Changes to a minibinder against the quinol monooxygenase YgiN

The starting design was a helical minibinder of 89 residues that lay against its target mainly through its first helix, with further contacts from the third and fourth. The target was the quinol monooxygenase YgiN from Stackebrandtia. All the structures here were modeled, and the effects on binding are computed estimates that have not been tested at the bench.

Target sequence: MIIVHAEVRLLPEHRDAGLRLLRELAERTRSGDRGCLEYRYHVDVDDPLRLVCVEVWTDEAALREHLAAPHMNDPRSRFSEYTDGSEQVRVYRAEPVRPEAITG

Starting design: SMLLANLYIMKIVFEKLREKYGIPEMNSLMDEIERLVAESGGRAVLAAGKELNELQEAIDDPEESIRILKEALEKVKAFIEEMRRRAAQ

Structure prediction before any mutation:
Amino acid sequence: MIIVHAEVRLLPEHRDAGLRLLRELAERTRSGDRGCLEYRYHVDVDDPLRLVCVEVWTDEAALREHLAAPHMNDPRSRFSEYTDGSEQVRVYRAEPVRPEAITG
Amino acid sequence: SMLLANLYIMKIVFEKLREKYGIPEMNSLMDEIERLVAESGGRAVLAAGKELNELQEAIDDPEESIRILKEALEKVKAFIEEMRRRAAQ
Repeated sequence: MIIVHAEVRLLPEHRDAGLRLLRELAERTRSGDRGCLEYRYHVDVDDPLRLVCVEVWTDEAALREHLAAPHMNDPRSRFSEYTDGSEQVRVYRAEPVRPEAITG
Repeated sequence: SMLLANLYIMKIVFEKLREKYGIPEMNSLMDEIERLVAESGGRAVLAAGKELNELQEAIDDPEESIRILKEALEKVKAFIEEMRRRAAQ
């Protein structure tokens, strides 16, 4: 299992357009990308312009297929114009653990 | 992640160009772009997204590939300069 945390900060003047694009991207990814277990944007409670996408993928191959997909590489996308360039990404190999396995 | 997607495409396209050609100028451009992208923690690749897409279509034309790589390098350099300028303020 692969977990991705993808951080982005939208420019104030492009917030609505950015959110629309990110919502559409997430919906397409969840409905169509093989091995997508989760793909959801969350807004920072302290900064309404800052978002994190929580992604969960069955394996690395599924993630690579997504990264090469046309909707992730659209030459007509204006998304880079909507952000301040502070994007960050973290990627983890992970196994799901039941909560009771932690609490003992 | 758009950042992760752009990094992945850069890796694939640069690998193909290195395998297809042994042109020192082309390799030097790719090495410099990769170095600057790494300096920014990967973020500078976002500045060259358009050029990476164009490069995928131009792989069979080495002169065009070099031209596009030069444009990509300029955009990556501009990103790094702006990043450094903001850090100095």

At the binder's N-terminus, S1 made backbone hydrogen bonds to target Y39 and E55. Helix 1 followed, with M2 among target L25, M72 and F79, L3 along target E87, Q88 and V89, and L4 between target L67 and V89. Farther along, binder A5, Y8 and I9 faced the helical part of the target between R64 and N73. From helix 3, R43 rested on target S86 and E87, and L46 also reached E87. From helix 4, R86 hydrogen-bonded to the backbone of target D84 in the same loop.

Mutant 1. All told, the S1D mutant was predicted to bind the target far more weakly than the starting design. Serine had held the binder's tip against target Y39 and E55, whereas with aspartate the binder could not be placed reliably at all. There were therefore no new contacts to inspect, though a carboxylate brought close to target E55 would plausibly be repelled. The starting design remained the parent, the best design so far and the basis for the next mutant.

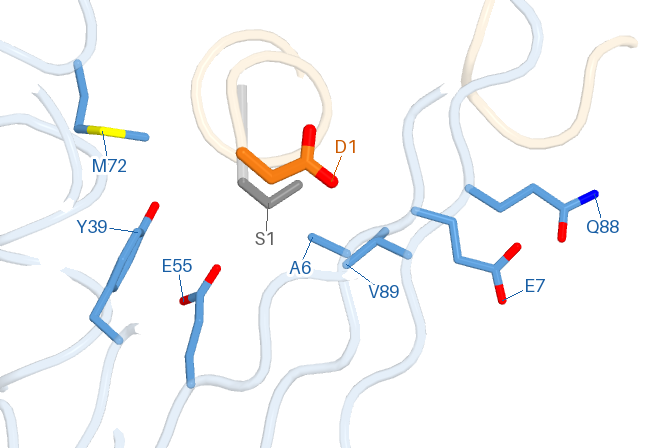
S1D laid onto the starting design's pose, with the old side chain in gray, the new one in orange, and target residues including Y39 and E55 in blue. In every panel, a dashed line is a polar contact in that particular model; the text goes by what most predictions agree on, which may be fewer bonds.

Mutant 2. Introducing M2I/A5S/E82K gave an improvement in predicted binding. Isoleucine at position 2 kept the hydrophobic contacts with target L25 and F79 but let go of M72. Serine at position 5 sat against target L67 and M72 as alanine had, and added hydrogen bonds to the L67 backbone and to N73. Position 82, on helix 4, had no lasting contact before or after, although neighboring binder M83 now touched target G85. A small hydroxyl finding polar partners without spoiling the packing is an attractive explanation, but the changes were never separated. All three were carried forward in the new parent.

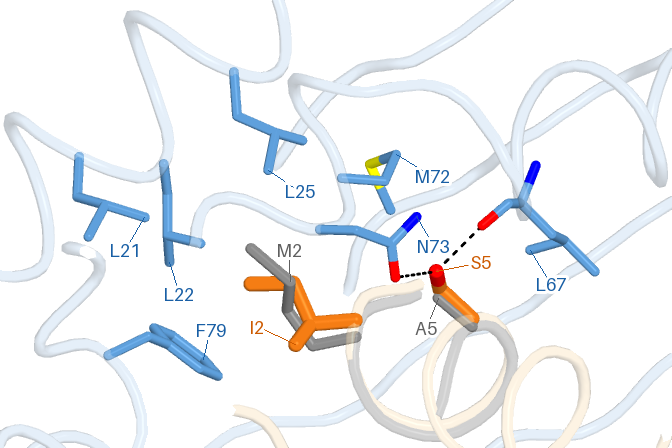
M2I and A5S, shown with target L25, L67, M72, N73 and F79.

Mutant 3. Against the target, the L3H mutant was predicted to perform far worse than the parent. Leucine had lain along target E87, Q88 and V89, where the loop runs into a strand. Histidine kept E87 and V89 but lost Q88, and binder M83 came away from target G85. The polar, flat ring was probably a poor substitute for an aliphatic side chain on this surface.

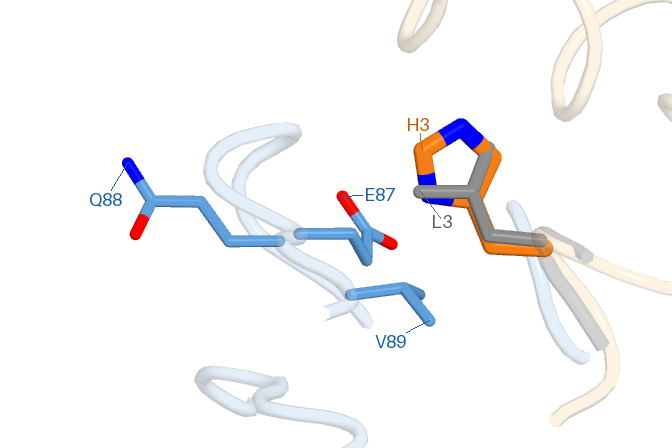
L3H beside target E87, Q88 and V89.

Mutant 4. The computed verdict on L3V/R43E/L46T was sharply reduced binding. The shorter valine reached only target E87, and threonine at 46 shifted from E87 to target F79. Glutamate at 43 hydrogen-bonded to target T83 and the backbone of G85, S86 and E87, but also put its negative charge near that of E87. Contacts rearranged elsewhere too: binder S1 and N6 gained hydrogen bonds, while L4 lost target V89 and R86 lost target D84. The new polar contacts apparently could not offset the lost packing and the charge repulsion, though no one change can be singled out.

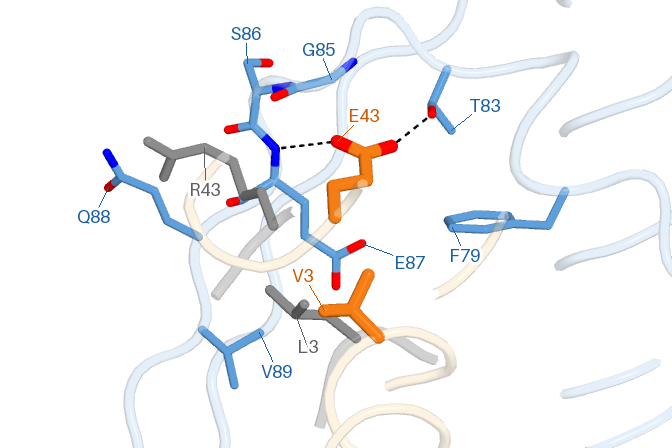
R43E and L3V, with target T83 and the stretch from G85 to V89.

Mutant 5. Taken together, the changes L3N/I9L/R43K were predicted to weaken binding greatly. Asparagine at 3 made no persistent contact, leucine at 9 kept target N73 but lost A68, and binder S5 lost its hydrogen bond to N73. Lysine at 43 preserved the positive charge and the contact with target S86, yet gave up both the packing on E87 and the hydrogen bond that the parent's arginine made to its backbone. Binder S1 and L46 picked up some packing, but the loosening around target E87 seems the likeliest source of the loss.

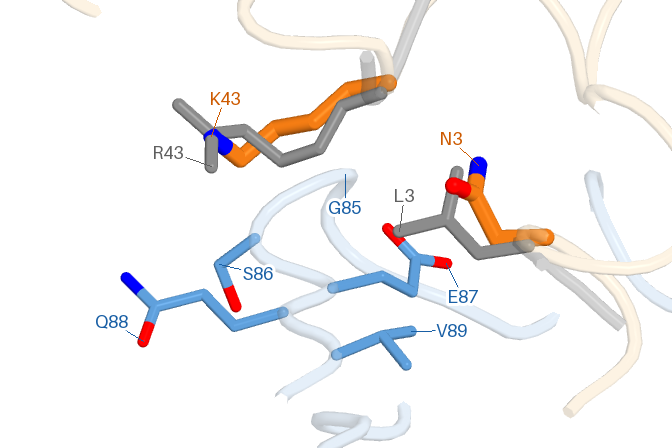
R43K and L3N near target S86, E87, Q88 and V89.

Mutant 6. With I2V/R43W/L46N came a steep decline in modeled binding. Valine at 2, a carbon shorter than isoleucine, still met target F79 but no longer reached L25. Tryptophan at 43 spread over target S86, E87 and Q88 without arginine's hydrogen bond, and asparagine at 46 only grazed E87. The binder's N-terminal residues formed new hydrogen bonds to target E87, while binder L3 lost target Q88. Thinner hydrophobic packing at 2 and 46 and the removal of the arginine may each have contributed.

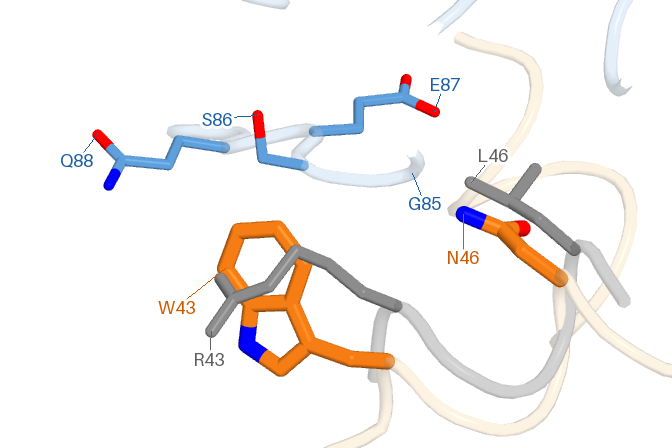
R43W and L46N, with target G85, S86, E87 and Q88.

Mutant 7. The L46R mutant was expected to perform worse against the target than the parent. Leucine had simply leaned on target E87. Arginine formed a salt bridge with it, hydrogen-bonded to target T83 and the S80 backbone, and touched G85 as well. These contacts do not explain the decline. One possibility is that stripping water from a long, charged side chain and fixing it in place cost more than the new bonds returned. Leucine was retained.

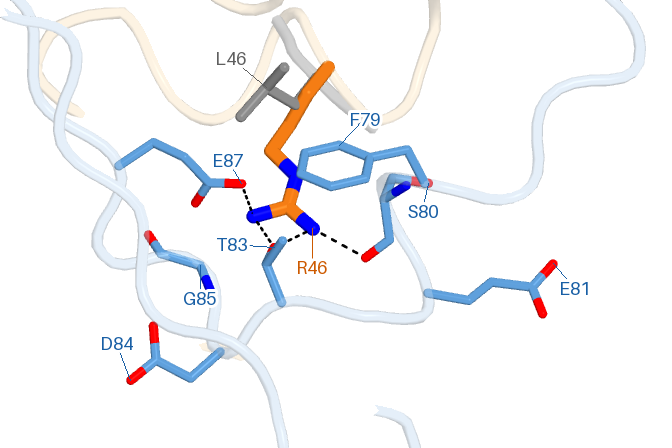
L46R among target S80, T83, G85 and E87.

Mutant 8. For S1T/K50F/F79L, the predicted verdict was much reduced binding. Threonine at the binder's tip gained packing on target A6 and V89 and kept the backbone hydrogen bond to E55, but lost the one to Y39. Phenylalanine at 50 settled on target P75, which lysine had only brushed. On helix 4, the binder's own F79 had rested on target G85 in the parent; leucine did not hold that contact, and binder M83 lost it too. The damage could have come from the tip, from helix 4 or from both, and the effect of K50F could not be separated out.

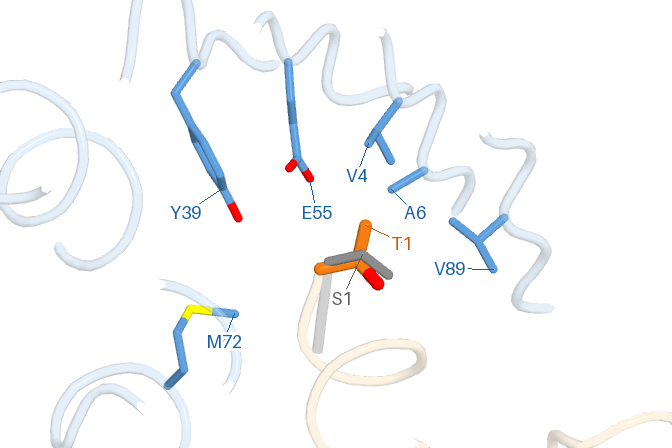
S1T surrounded by target A6, Y39, E55 and V89.

Mutant 9. Overall, the R43H mutant bound more weakly than the parent in the prediction. Histidine still touched target E87, but lost S86 and the hydrogen bond to the E87 backbone. The effect spread, with binder L3, M83 and R86 losing target Q88, G85 and D84, respectively. Since this was a lone change, it suggests that arginine's reach helped to seat the binder along the whole loop.

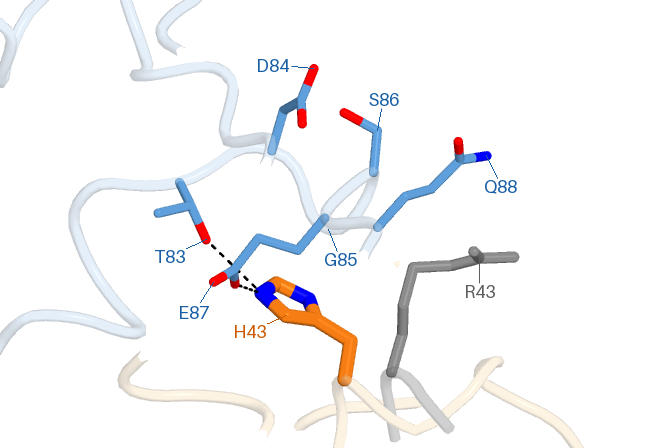
R43H alongside the target segment from T83 to Q88.

Mutant 10. Making the changes E39A/F79W brought an improvement in computed binding. Binder position 39, on helix 2, stayed clear of the interface as either residue. Tryptophan at binder position 79 lay on target G85, just as phenylalanine had. Glycine leaves its backbone exposed, so a broader ring may have covered it better, although an indirect contribution from the helix-favoring alanine cannot be excluded. This mutant became the parent, with both changes added to the earlier three.

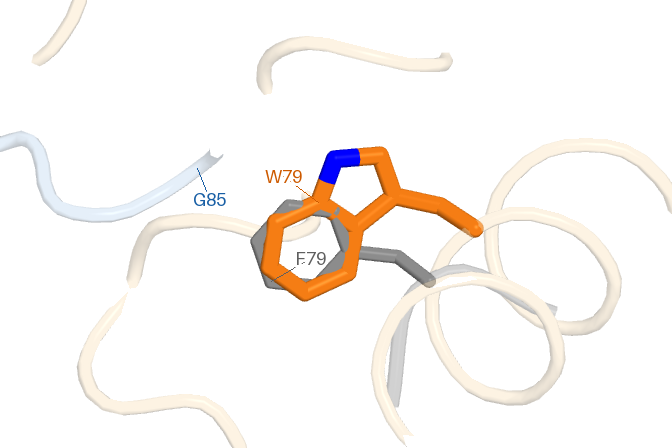
The binder's F79W change next to target G85.

Mutant 11. Against the target, Y8F/N53M was predicted to perform about on par with the parent. Phenylalanine at 8 kept tyrosine's contacts with target R64 and L67, suggesting that the ring mattered more than the hydroxyl. On helix 3, methionine at 53 extended asparagine's contact with target P75 to N73 and D74, while binder R43 lost its hydrogen bond to the target E87 backbone. The two changes may each have been neutral or may have offset one another, and neither was kept.

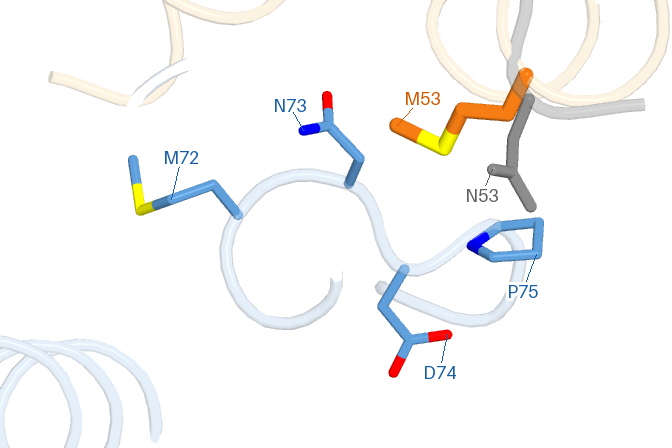
N53M with target M72, N73, D74 and P75.

Mutant 12. The modeled verdict on R43Y was greatly reduced binding. Tyrosine lay against target E87 and Q88, giving up S86 and the hydrogen bond to the E87 backbone. As with histidine and tryptophan, a ring could touch this loop but did not reproduce arginine's interactions. A flexible chain ending in a positively charged hydrogen-bond donor probably suited the exposed backbone and nearby acidic side chain better.

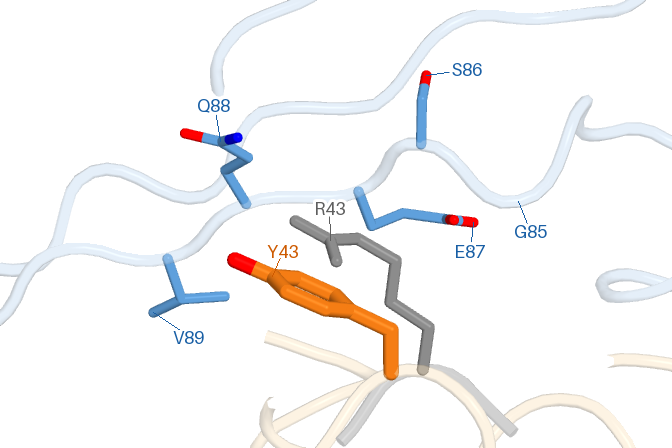
R43Y beside target S86, E87 and Q88.

Mutant 13. All told, L3N on its own was predicted to make binding far weaker. Leucine in this parent lay on target E87 and Q88, and asparagine held on to neither. Binder S1 gained target V89 and binder L46 gained target S80, without making up the difference. This isolated one of the changes in mutant 5 and, together with L3H, pointed to a need for nonpolar packing at position 3.

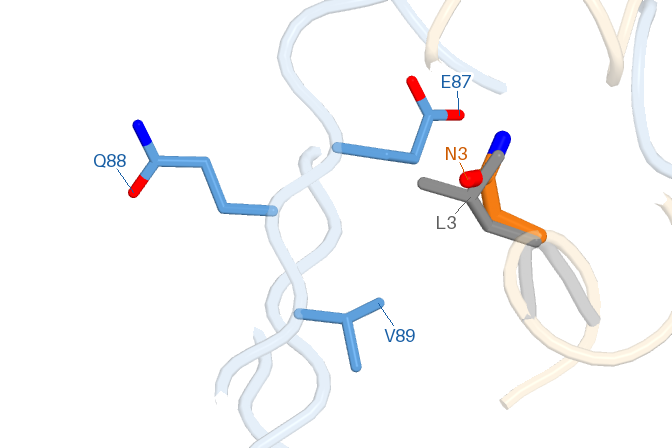
L3N with target E87, Q88 and V89.

Mutant 14. Introducing S1Q/L3F produced a large decline in predicted binding. Glutamine at 1 touched target A6 and made backbone hydrogen bonds to Y39 and H66, losing the one to E55. Phenylalanine at 3 covered target E87, Q88 and V89, but binder R43 no longer packed against E87. Both new side chains were larger than those they replaced and may have nudged the binder out of its seat, although the pairing leaves open whether phenylalanine alone would have been tolerated.

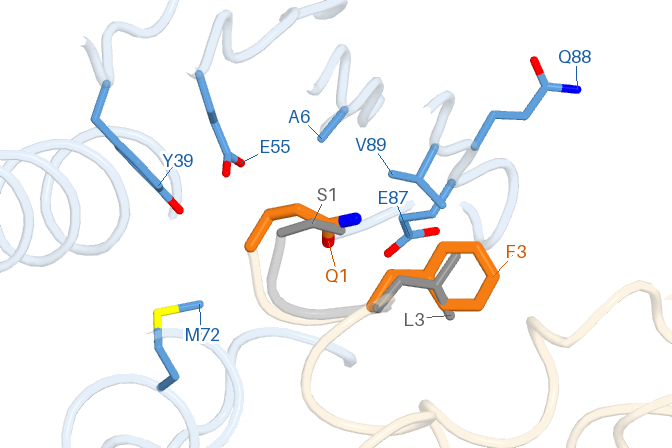
S1Q and L3F, with target A6, Y39, E55, E87, Q88 and V89.

Mutant 15. In the modeled complex, the W79L mutant performed worse than the parent. Binder W79 had covered target G85, whereas leucine found no stable contact, and nothing else was gained or lost. Leucine had also missed G85 in mutant 8. Hydrophobic character alone therefore seemed insufficient here, and the reach and flat face of an aromatic ring were probably what counted.

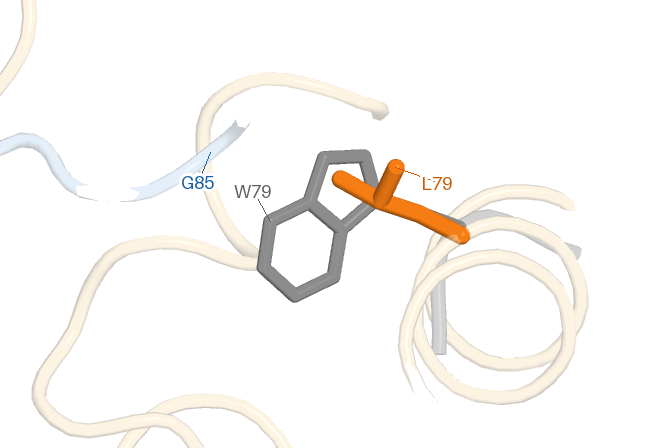
The binder's W79L change, shown with target G85.

Mutant 16. The predicted verdict on N53Y was improved binding. Asparagine had touched only target P75, while tyrosine lay against both N73 and P75. Aromatic rings often stack well on proline, which could explain why tyrosine helped when methionine, paired with Y8F, had reached the same patch with no net gain. The improvement came even though binder S5 lost its hydrogen bond to target N73, so that bond was apparently dispensable in this setting. N53Y was carried into the parent.

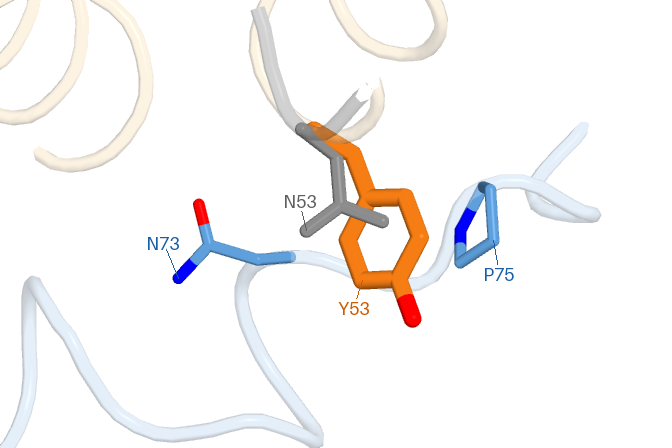
N53Y beside target N73 and P75.

Mutant 17. Altogether, the I9L/A44S/Y53N mutant was expected to bind far more weakly than the parent. Leucine at 9 lost isoleucine's contact with target A68 and only skimmed N73, and position 44 had no sustained contact as alanine or serine. The restored asparagine at 53 touched target N73 and P75 and hydrogen-bonded to the N73 backbone. Undoing the tyrosine presumably cost something, but the size of the drop suggests that I9L or A44S added to it. The parent was left as it stood.

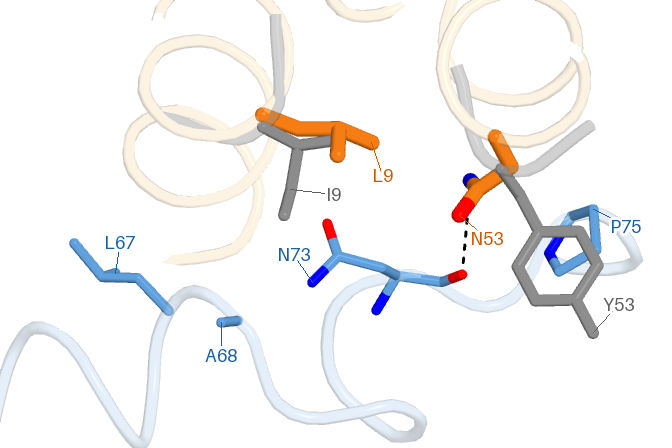
Y53N and I9L, with target L67, A68, N73 and P75.

The best design overall was mutant 16, which carried M2I/A5S/E39A/N53Y/F79W/E82K relative to the start. It was predicted to bind far better than the starting design, and its interface was modeled with confidence.

Final design: SILLSNLYIMKIVFEKLREKYGIPEMNSLMDEIERLVAASGGRAVLAAGKELYELQEAIDDPEESIRILKEALEKVKAWIEKMRRRAAQ

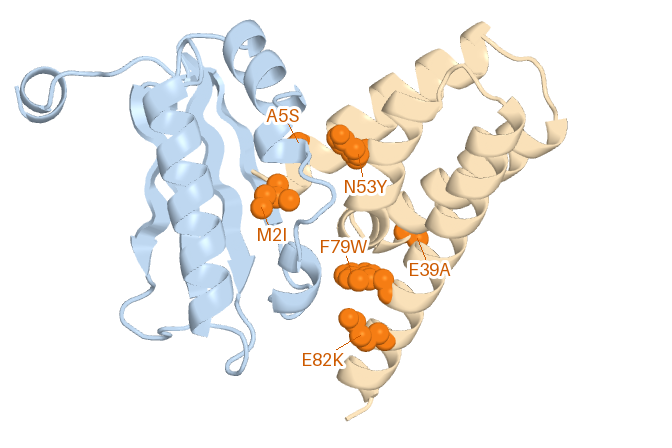
The whole final complex, with the target in pale blue, the binder in pale orange, and the side chains that differ from the start as orange spheres.

The predictions favored a binder whose first helix carried the core of the interface. That meant a small serine at position 1 against target Y39 and E55, a hydrophobic residue at 2 long enough to reach target L25 and F79, and leucine at 3 on target E87 and Q88. Binder L4, a small residue at 5 and an aromatic ring at 8 surrounded target L67, with isoleucine at 9 on target A68. The evidence for leucine at 3 was direct, whereas positions 2, 5, 8 and 9 were changed only in combinations and position 4 was never varied.

Beyond that helix, the predictions favored arginine at binder position 43 and leucine at 46 around target E87, with binder R86 bonded to the backbone of target D84. They also favored aromatic rings over the target's loops: tyrosine at 53 on P75, and tryptophan at 79 on G85. They argued against an acidic residue at position 1, polar residues at 3, arginine at 46, leucine at 79, and replacing the arginine at 43, most clearly with histidine or tyrosine. Extra hydrogen bonds, and even a salt bridge, did not raise predicted binding when they came at the expense of the side chains already fitted around target E87.